# Design review of a helical minibinder against ParE

The target was the plasmid stabilization protein ParE from Gammaproteobacteria, a member of a toxin family found in toxin–antitoxin systems. Its binding site combined a partly polar stretch near the N-terminus, hydrophobic strand residues with their neighboring loops, and the end of the C-terminal helix.

Target sequence: MKPRYQLTLEAEQDLRGVFRYTLREWGSAQLERYRQALTETLNAIADGEVPRRVVSDNLPGVYVARCQHHFIFYVVPERKPPLVLAVLHERQDLVARLVERFEGY

Starting binder, 83 residues: SQLQQRADELTEIRKSLIEKRKPAKKIVKKLEKIVKKAQENGDDKRTKFWSKKLRKAKAYHGKLMIKKVKTEHDYRMTLLAMQ

Backbone model:
């Protein structure tokens, strides 16, 4: 079966970091609740059930959705499932972090 | 191999995007200086005109960045499929 969404390497690393931190600081029960919430949000993105909120005119075609204290940044390629570009904490300068990440470091 | 041919195609697309992104960024930087000078001079008409140009240049540069990210993802998926 084809995946409902895909993750860049950077987005996978973001998720692993979030899950590792959550497990360490809050334990496995909170990790499972957050994992479930994230999965529900990602599936809703794939099903088109989340409004596509634009991030910035400087990043055309990049959308954002919120899951608790994190923002999920994604694009919707033609004839492909959504591609998650980043999962960033709400207290970061989101546009600056996205631009910095994508300028080729 | 079809996977190797796809990987080679993606490498060339990535190279082309890098070549386009460099001059696009230089244009953004040049327009930023023009807008800054117009703001410093209090020239609201020039500021408005060049800010519109700057906004379009930033959007084009951003489009190239995002396309590069998508290309790099497709390349990684192609390499994984070869395993």
């Amino acid at each position: 079966m084809k995946p409902r969404y895909q993750l860049t390497l950077e987005a996978e690393q973001d998720l692993r970091g979030v899950f590792r931190y959550t497990l360490r600081e809050w334990g496995s029960a909170q990790l499972e609740r957050y994992r479930q919430a994230l999965t529900e949000t990602l599936n809703a993105i794939a099903d088109g059930e989340v409004p596509r909120r634009v991030v910035s005119d400087n990043l055309p075609g990049v959308y954002v959705a919120r899951c608790q204290h994190h923002f999920i940044f994604y694009v919707v390629p033609e004839r492909k499932p959504p591609l998650v570009l980043a999962v960033l904490h709400e207290r970061q300068d989101l546009v600056a972090r996205l631009v910095e990440r994508f300028e080729g470091y | 191999s079809q996977l190797q041919q796809r990987a080679d195609e993606l490498t060339e697309i990535r190279k082309s995007l890098i070549e386009k992104r460099k001059p696009a960024k230089k244009i953004v930087k040049k327009l930023e200086k023009i807008v800054k000078k117009a703001q410093e001079n209090g020239d609201d008409k020039r500021t408005k005109f060049w800010s519109k140009k700057l906004r379009k240049a930033k959007a084009y540069h951003g489009k190239l960045m995002i396309k590069k990210v998508k290309t790099e993802h497709d390349y990684r998926m192609t390499l994984l499929a070869m395993q």

The binder's second helix made most of the starting contacts. Each step was compared with the current lead, initially this starting design. All structures and binding outcomes described here came from computation rather than experiment.

## Polar edges of the interface

Step 1, K58E, reversed the charge of binder Lys58, which rested against target Asn58. The variant was predicted to bind more weakly. Glu58 kept that contact, so the contacts did not explain the decline, although a carboxylate may have been unwelcome near target Asp57.

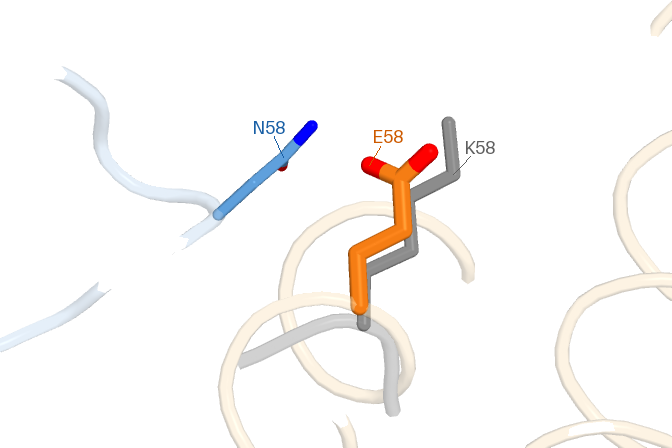
K58E beside target Asn58, with the old side chain in gray, the new one in orange and the target in blue. These views use one predicted model apiece and draw its polar contacts as dashes; only those that persist from model to model count as bonds in the text.

Step 2, R76N, shortened binder Arg76, which hydrogen-bonded to the target's Leu7 backbone, lay against its Leu9 and formed a salt bridge with its Glu12. The result was a poorer predicted binder. Asn76 retained only the Leu9 contact, probably because a short, neutral amide lacked the reach and charge for the others.

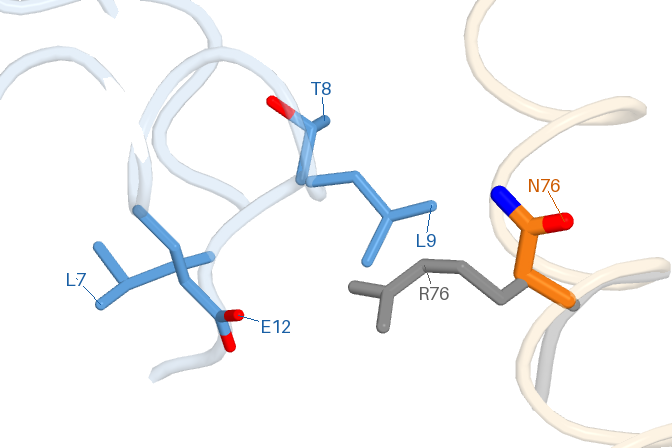
R76N with target Leu7, Thr8, Leu9 and Glu12.

## Around the target's C-terminus

In step 3, R21M replaced an arginine on the binder's first helix that only grazed target Glu103. This design was predicted to bind more tightly and became the current lead. Met21 settled against Glu103, binder Ile18 and Lys22 met target Tyr105, and binder Lys68 gained a hydrogen bond to the backbone of target Phe102. The smaller, uncharged side chain may have let the target's tail sit closer.

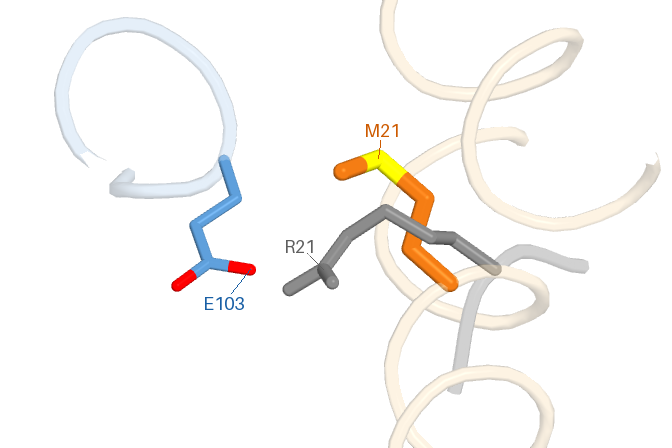
R21M next to target Glu103.

Step 4 applied K68L to the binder lysine that hydrogen-bonded to the backbone of target Phe102 and Gly104. Predicted binding was far worse, and no reliable bound arrangement emerged. Leucine's side chain could not donate hydrogen bonds, which suggested that the lysine's amine had helped secure the end of the target's helix.

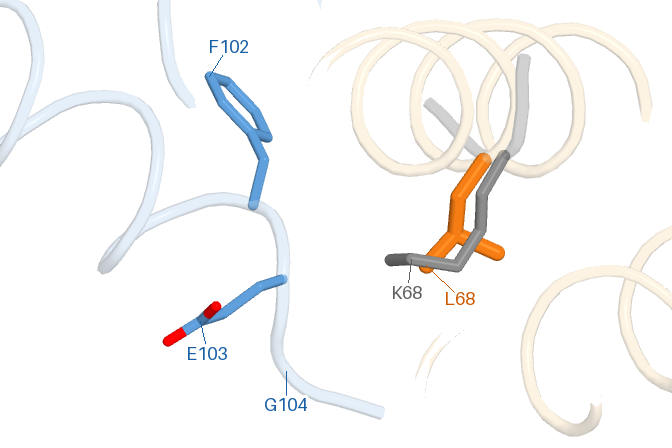
K68L laid onto the earlier design's pose, with target Phe102, Glu103 and Gly104.

Binder Met65, nestled among target Val99, Phe102 and Glu103, was changed by M65R in step 5. The swap was expected to hurt badly. The binder could not be placed with confidence, plausibly because a charged group was costly to bury beside valine and phenylalanine, even with a glutamate nearby.

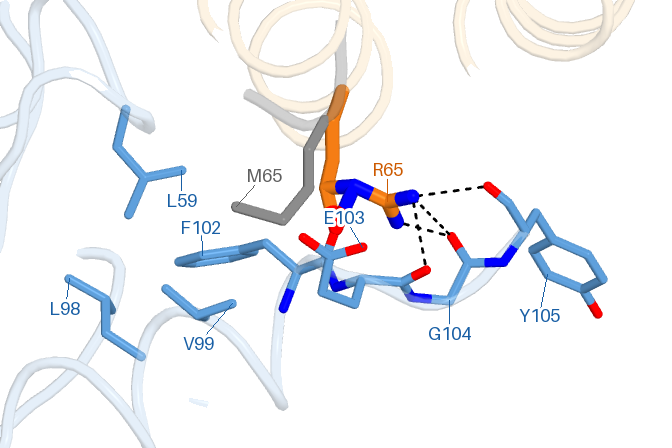
M65R among target Leu59, Leu98, Val99, Phe102 and Glu103.

Step 6, M65Y, offered the same three target residues an aromatic ring in place of methionine. This was a much poorer predicted binder, again without a dependable pose. The rigid, bulky ring probably could not fit where a flexible nonpolar chain had.

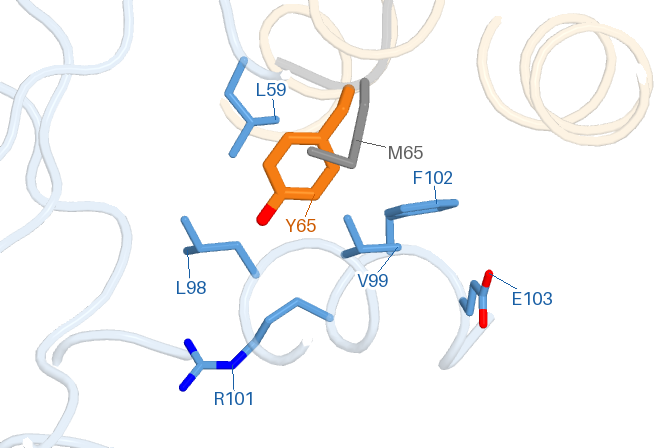
M65Y among target Leu59, Val99, Arg101, Phe102 and Glu103.

## The target's N-terminal stretch and strands

Step 7, R76V, put a small branched residue where binder Arg76 engaged target Leu7, Leu9 and Glu12. It was predicted to bind far more weakly, and its position on the target was uncertain. As with asparagine, the likely cause was the loss of arginine's length and charge.

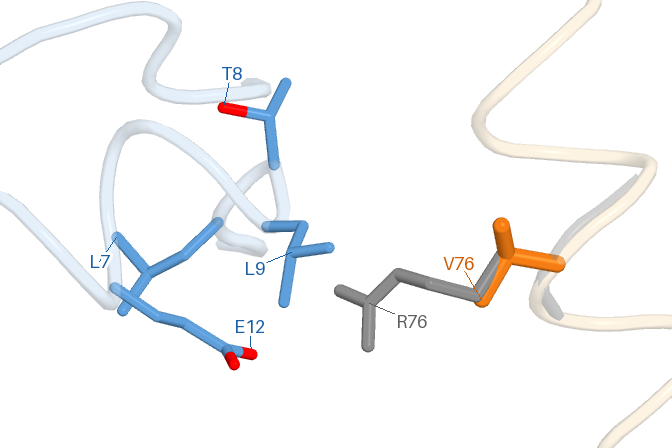
R76V laid onto the earlier design's pose, with target Leu7, Thr8, Leu9 and Glu12.

Step 8 combined A59P/V69D/H73N/R76L. Binder Ala59 had brushed the target's Asp57–Pro60 loop, Val69 had touched target Phe102, His73 had contacted target Gln6 and Leu83, and Arg76 had held target Leu7, Leu9 and Glu12. The combination was predicted to bind worse. The binder adopted a different pose, with Asp69 paired with target Arg24, Asn73 hydrogen-bonded to target Arg20, and Leu76 against target Phe19 and Arg20. Losing several original contacts together may have prompted the move, but no single swap could be blamed.

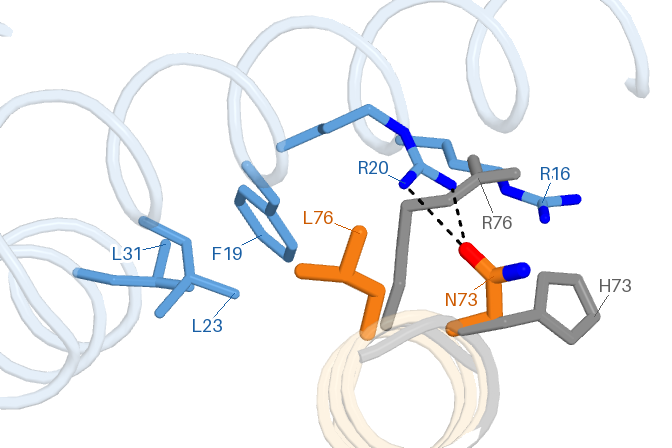
R76L and H73N, with the old binder laid onto the new pose near target Arg16, Phe19, Arg20 and Leu23.

Step 9, K70I, changed a binder lysine lying against target Val75. It gave a better predicted binder, which became the current lead with R21M retained. Ile70 touched the same valine, and a hydrophobic side chain presumably suited that strand better than a charged one. The gain came despite binder Arg6 moving back near the like charge of target Lys80.

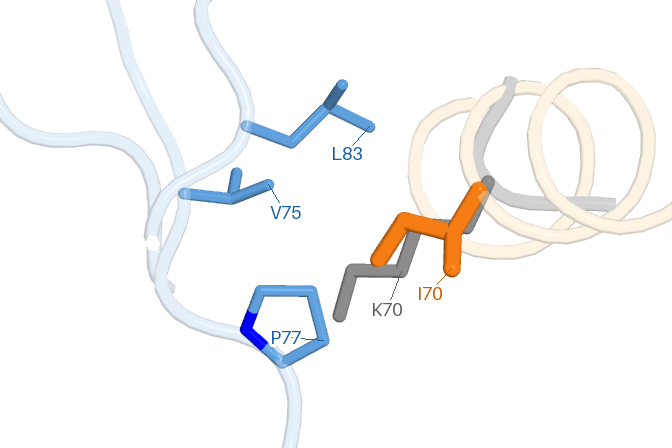
K70I facing target Val75, Pro77 and Leu83.

Step 10 introduced R14A/M21Q/K63Y/H73F. Binder Arg14 and Lys63 had skimmed target Tyr105 and Pro60, respectively, and Met21 had leaned on target Glu103. Binder His73 had hydrogen-bonded to target Gln6 while touching Leu83. Together the swaps were expected to hurt greatly. Phe73 kept histidine's neighbors without the hydrogen bond, Gln21 hardly reached Glu103, and target Tyr105 shifted from binder Ile18 and Lys22 to Lys68 and Val69. Either the missing bond or the rearranged tail could have contributed.

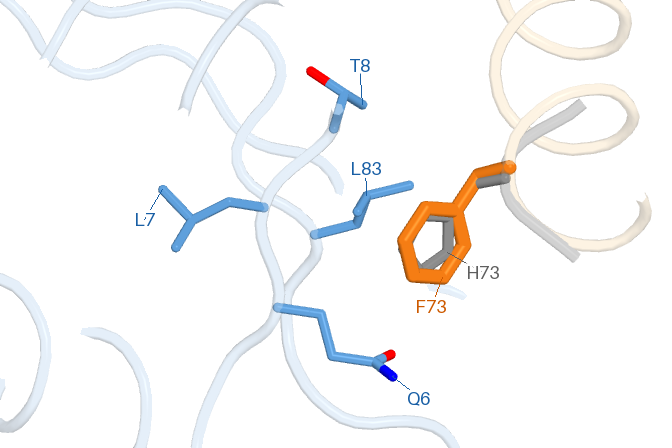
H73F with target Gln6, Leu7, Thr8 and Leu83.

In step 11, I70A trimmed the binder isoleucine covering target Val75. The variant was predicted to bind more weakly. Ala70 lost that contact and only grazed target Leu83, suggesting that this position needed nonpolar bulk and that removing lysine's charge was not the whole benefit.

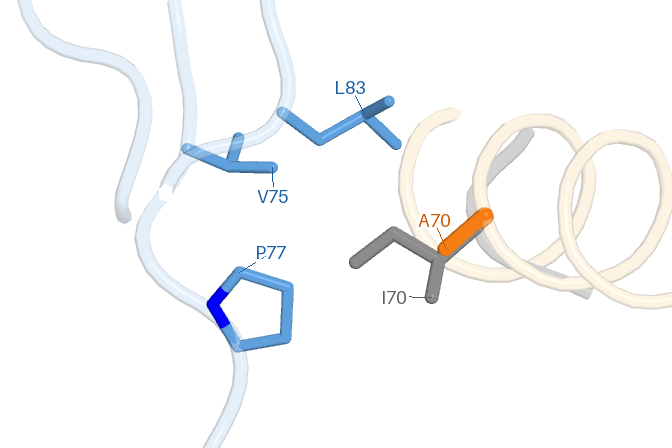
I70A facing target Val75, Pro77 and Leu83.

## The target's central loop and C-terminal helix

Step 12, I66L, moved the branch point of the binder side chain resting on target Val62. This swap was expected to hurt. Leu66 kept Val62 and also reached target Leu59, so the contacts offered no clear explanation.

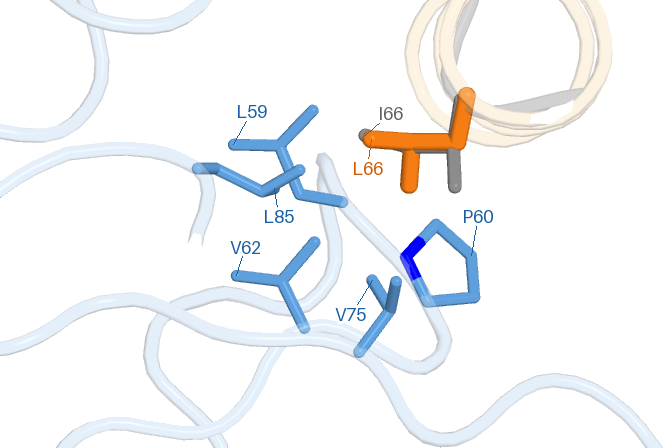
I66L near target Leu59, Pro60, Val62, Val75 and Leu85.

Step 13 made R14E/M21V/R55L/A59V. Binder Met21 had contacted target Glu103, while Arg14 had lightly touched target Tyr105, and Arg55 and Ala59 had skirted the loop around target Asn58. The design was predicted to bind far worse. Val59 met target Pro60, but Glu14 and Val21 had no lasting contacts. Binder Ile18 and Lys22 also lost target Tyr105, and Met65 lost target Val99. A looser hold on the C-terminus was a plausible cause, though no swap was isolated.

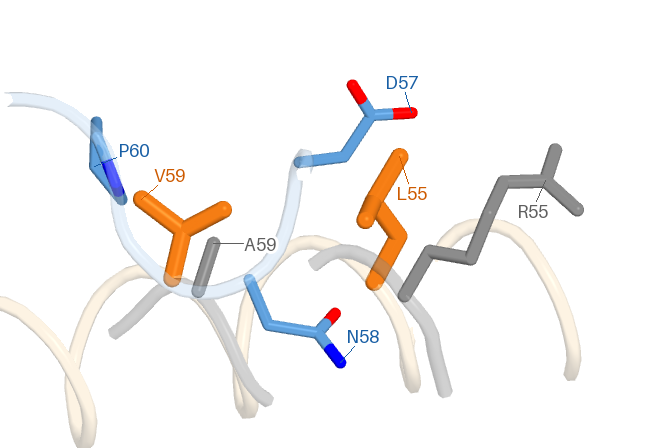
A59V and R55L beside target Asp57, Asn58 and Pro60.

Step 14, I66M, placed an unbranched chain where binder Ile66 met target Val62. It yielded a poorer predicted binder. Met66 kept Val62 and added target Leu85, so extra contact again brought no benefit. Isoleucine's compact, beta-branched shape may simply have fitted better than leucine or methionine.

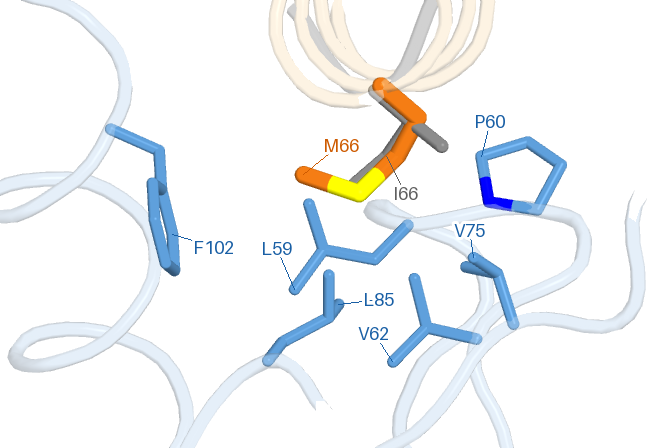
I66M near target Leu59, Val62, Val75, Leu85 and Phe102.

Step 15 brought together K25Y/K58E/A59V/M65A. Binder Lys25 had formed a salt bridge with target Glu103, Lys58 and Ala59 had bordered target Asn58, and Met65 had spanned target Val99, Phe102 and Glu103. Binding was predicted to be much weaker. Glu58 gained a hydrogen bond to target Asn58, but Tyr25 touched Glu103 without a salt bridge, and Ala65 reached only Phe102. The shrunken contact at binder position 65 was a likely contributor, though it could not be separated from the other swaps.

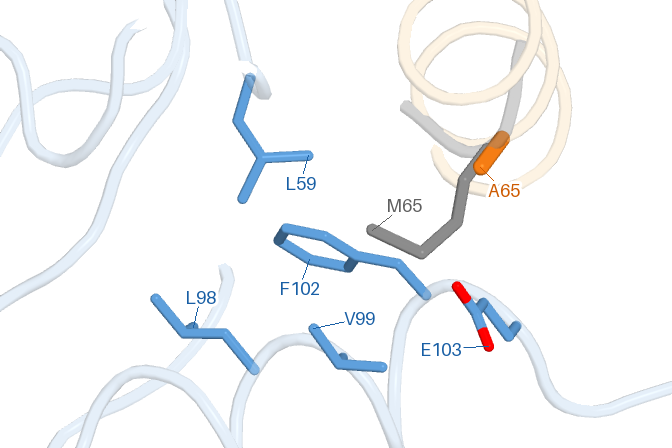
M65A among target Leu59, Leu98, Val99, Phe102 and Glu103.

Step 16 combined I18V/A59P/H61F/L79Q. Binder Ile18 had lain against target Tyr105, Ala59 had brushed the loop around target Asn58, His61 had grazed target Val99 and Glu103, and Leu79 had lacked a consistent partner. The variant was predicted to bind more tightly and became the current lead. Pro59 fitted against target Asn58 and Phe61 against target Glu103, while Gln79 stayed unengaged. Target Tyr105 kept binder Val18, gained Met21 as it left Glu103, and accepted a backbone hydrogen bond from Arg14. Closer contact at both loop and tail probably helped, but the credit belonged to the group.

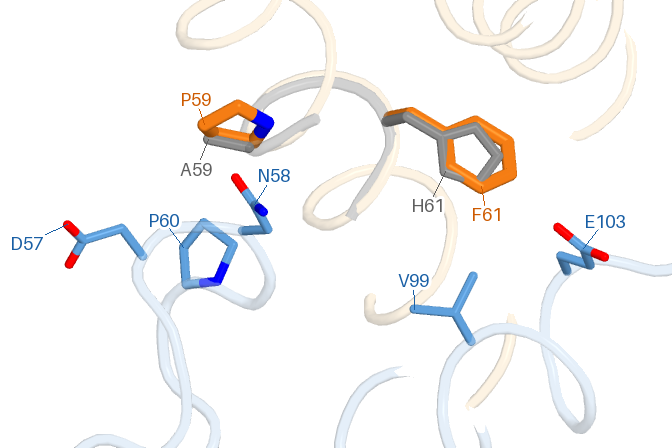
A59P and H61F with target Asp57, Asn58, Pro60, Val99 and Glu103.

## The whole interface

The best design came from step 16 and carried I18V/R21M/A59P/H61F/K70I/L79Q. It was a far better predicted binder than the start, with a confidently modelled interface.

Final binder: SQLQQRADELTEIRKSLVEKMKPAKKIVKKLEKIVKKAQENGDDKRTKFWSKKLRKAKPYFGKLMIKKVITEHDYRMTQLAMQ

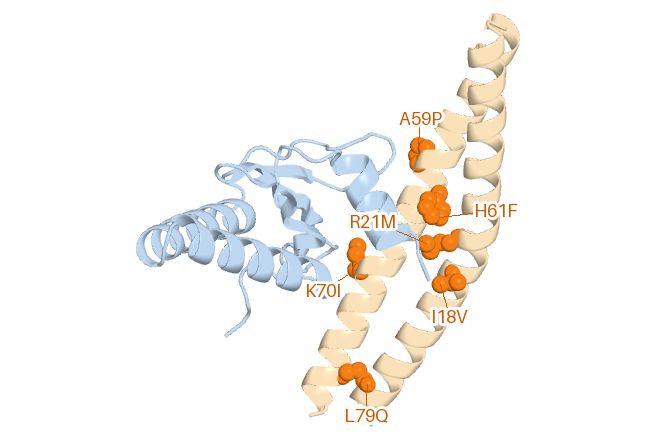
The final complex, with the target in pale blue, the binder in pale orange and side chains differing from the start as orange spheres.

The predictions favored a hydrophobic center on the binder's second helix: flexible Met65 against target Val99 and Phe102, beta-branched Ile66 on target Val62, and Ile70 over target Val75 and Pro77. Binder Val69 also covered Phe102, but was never varied alone.

Around that center, they favored long, positively charged hydrogen-bond donors, with Lys68 reaching the target's C-terminal backbone and Arg76 engaging its Leu7 and Glu12. Binder His73 and Asp74 supplied polar contacts to target Gln6 and Lys80, although neither was tested individually. The favored designs also held target Tyr105 against the first helix, finally through binder Arg14, Val18, Met21 and Lys22. Pro59 and Phe61 were supported only as part of a combination.

In the binder, the predictions argued against arginine or tyrosine at position 65, shorter neutral residues at 68 or 76, alanine at 70, glutamate at 58, and leucine or methionine at 66, even where those added contacts.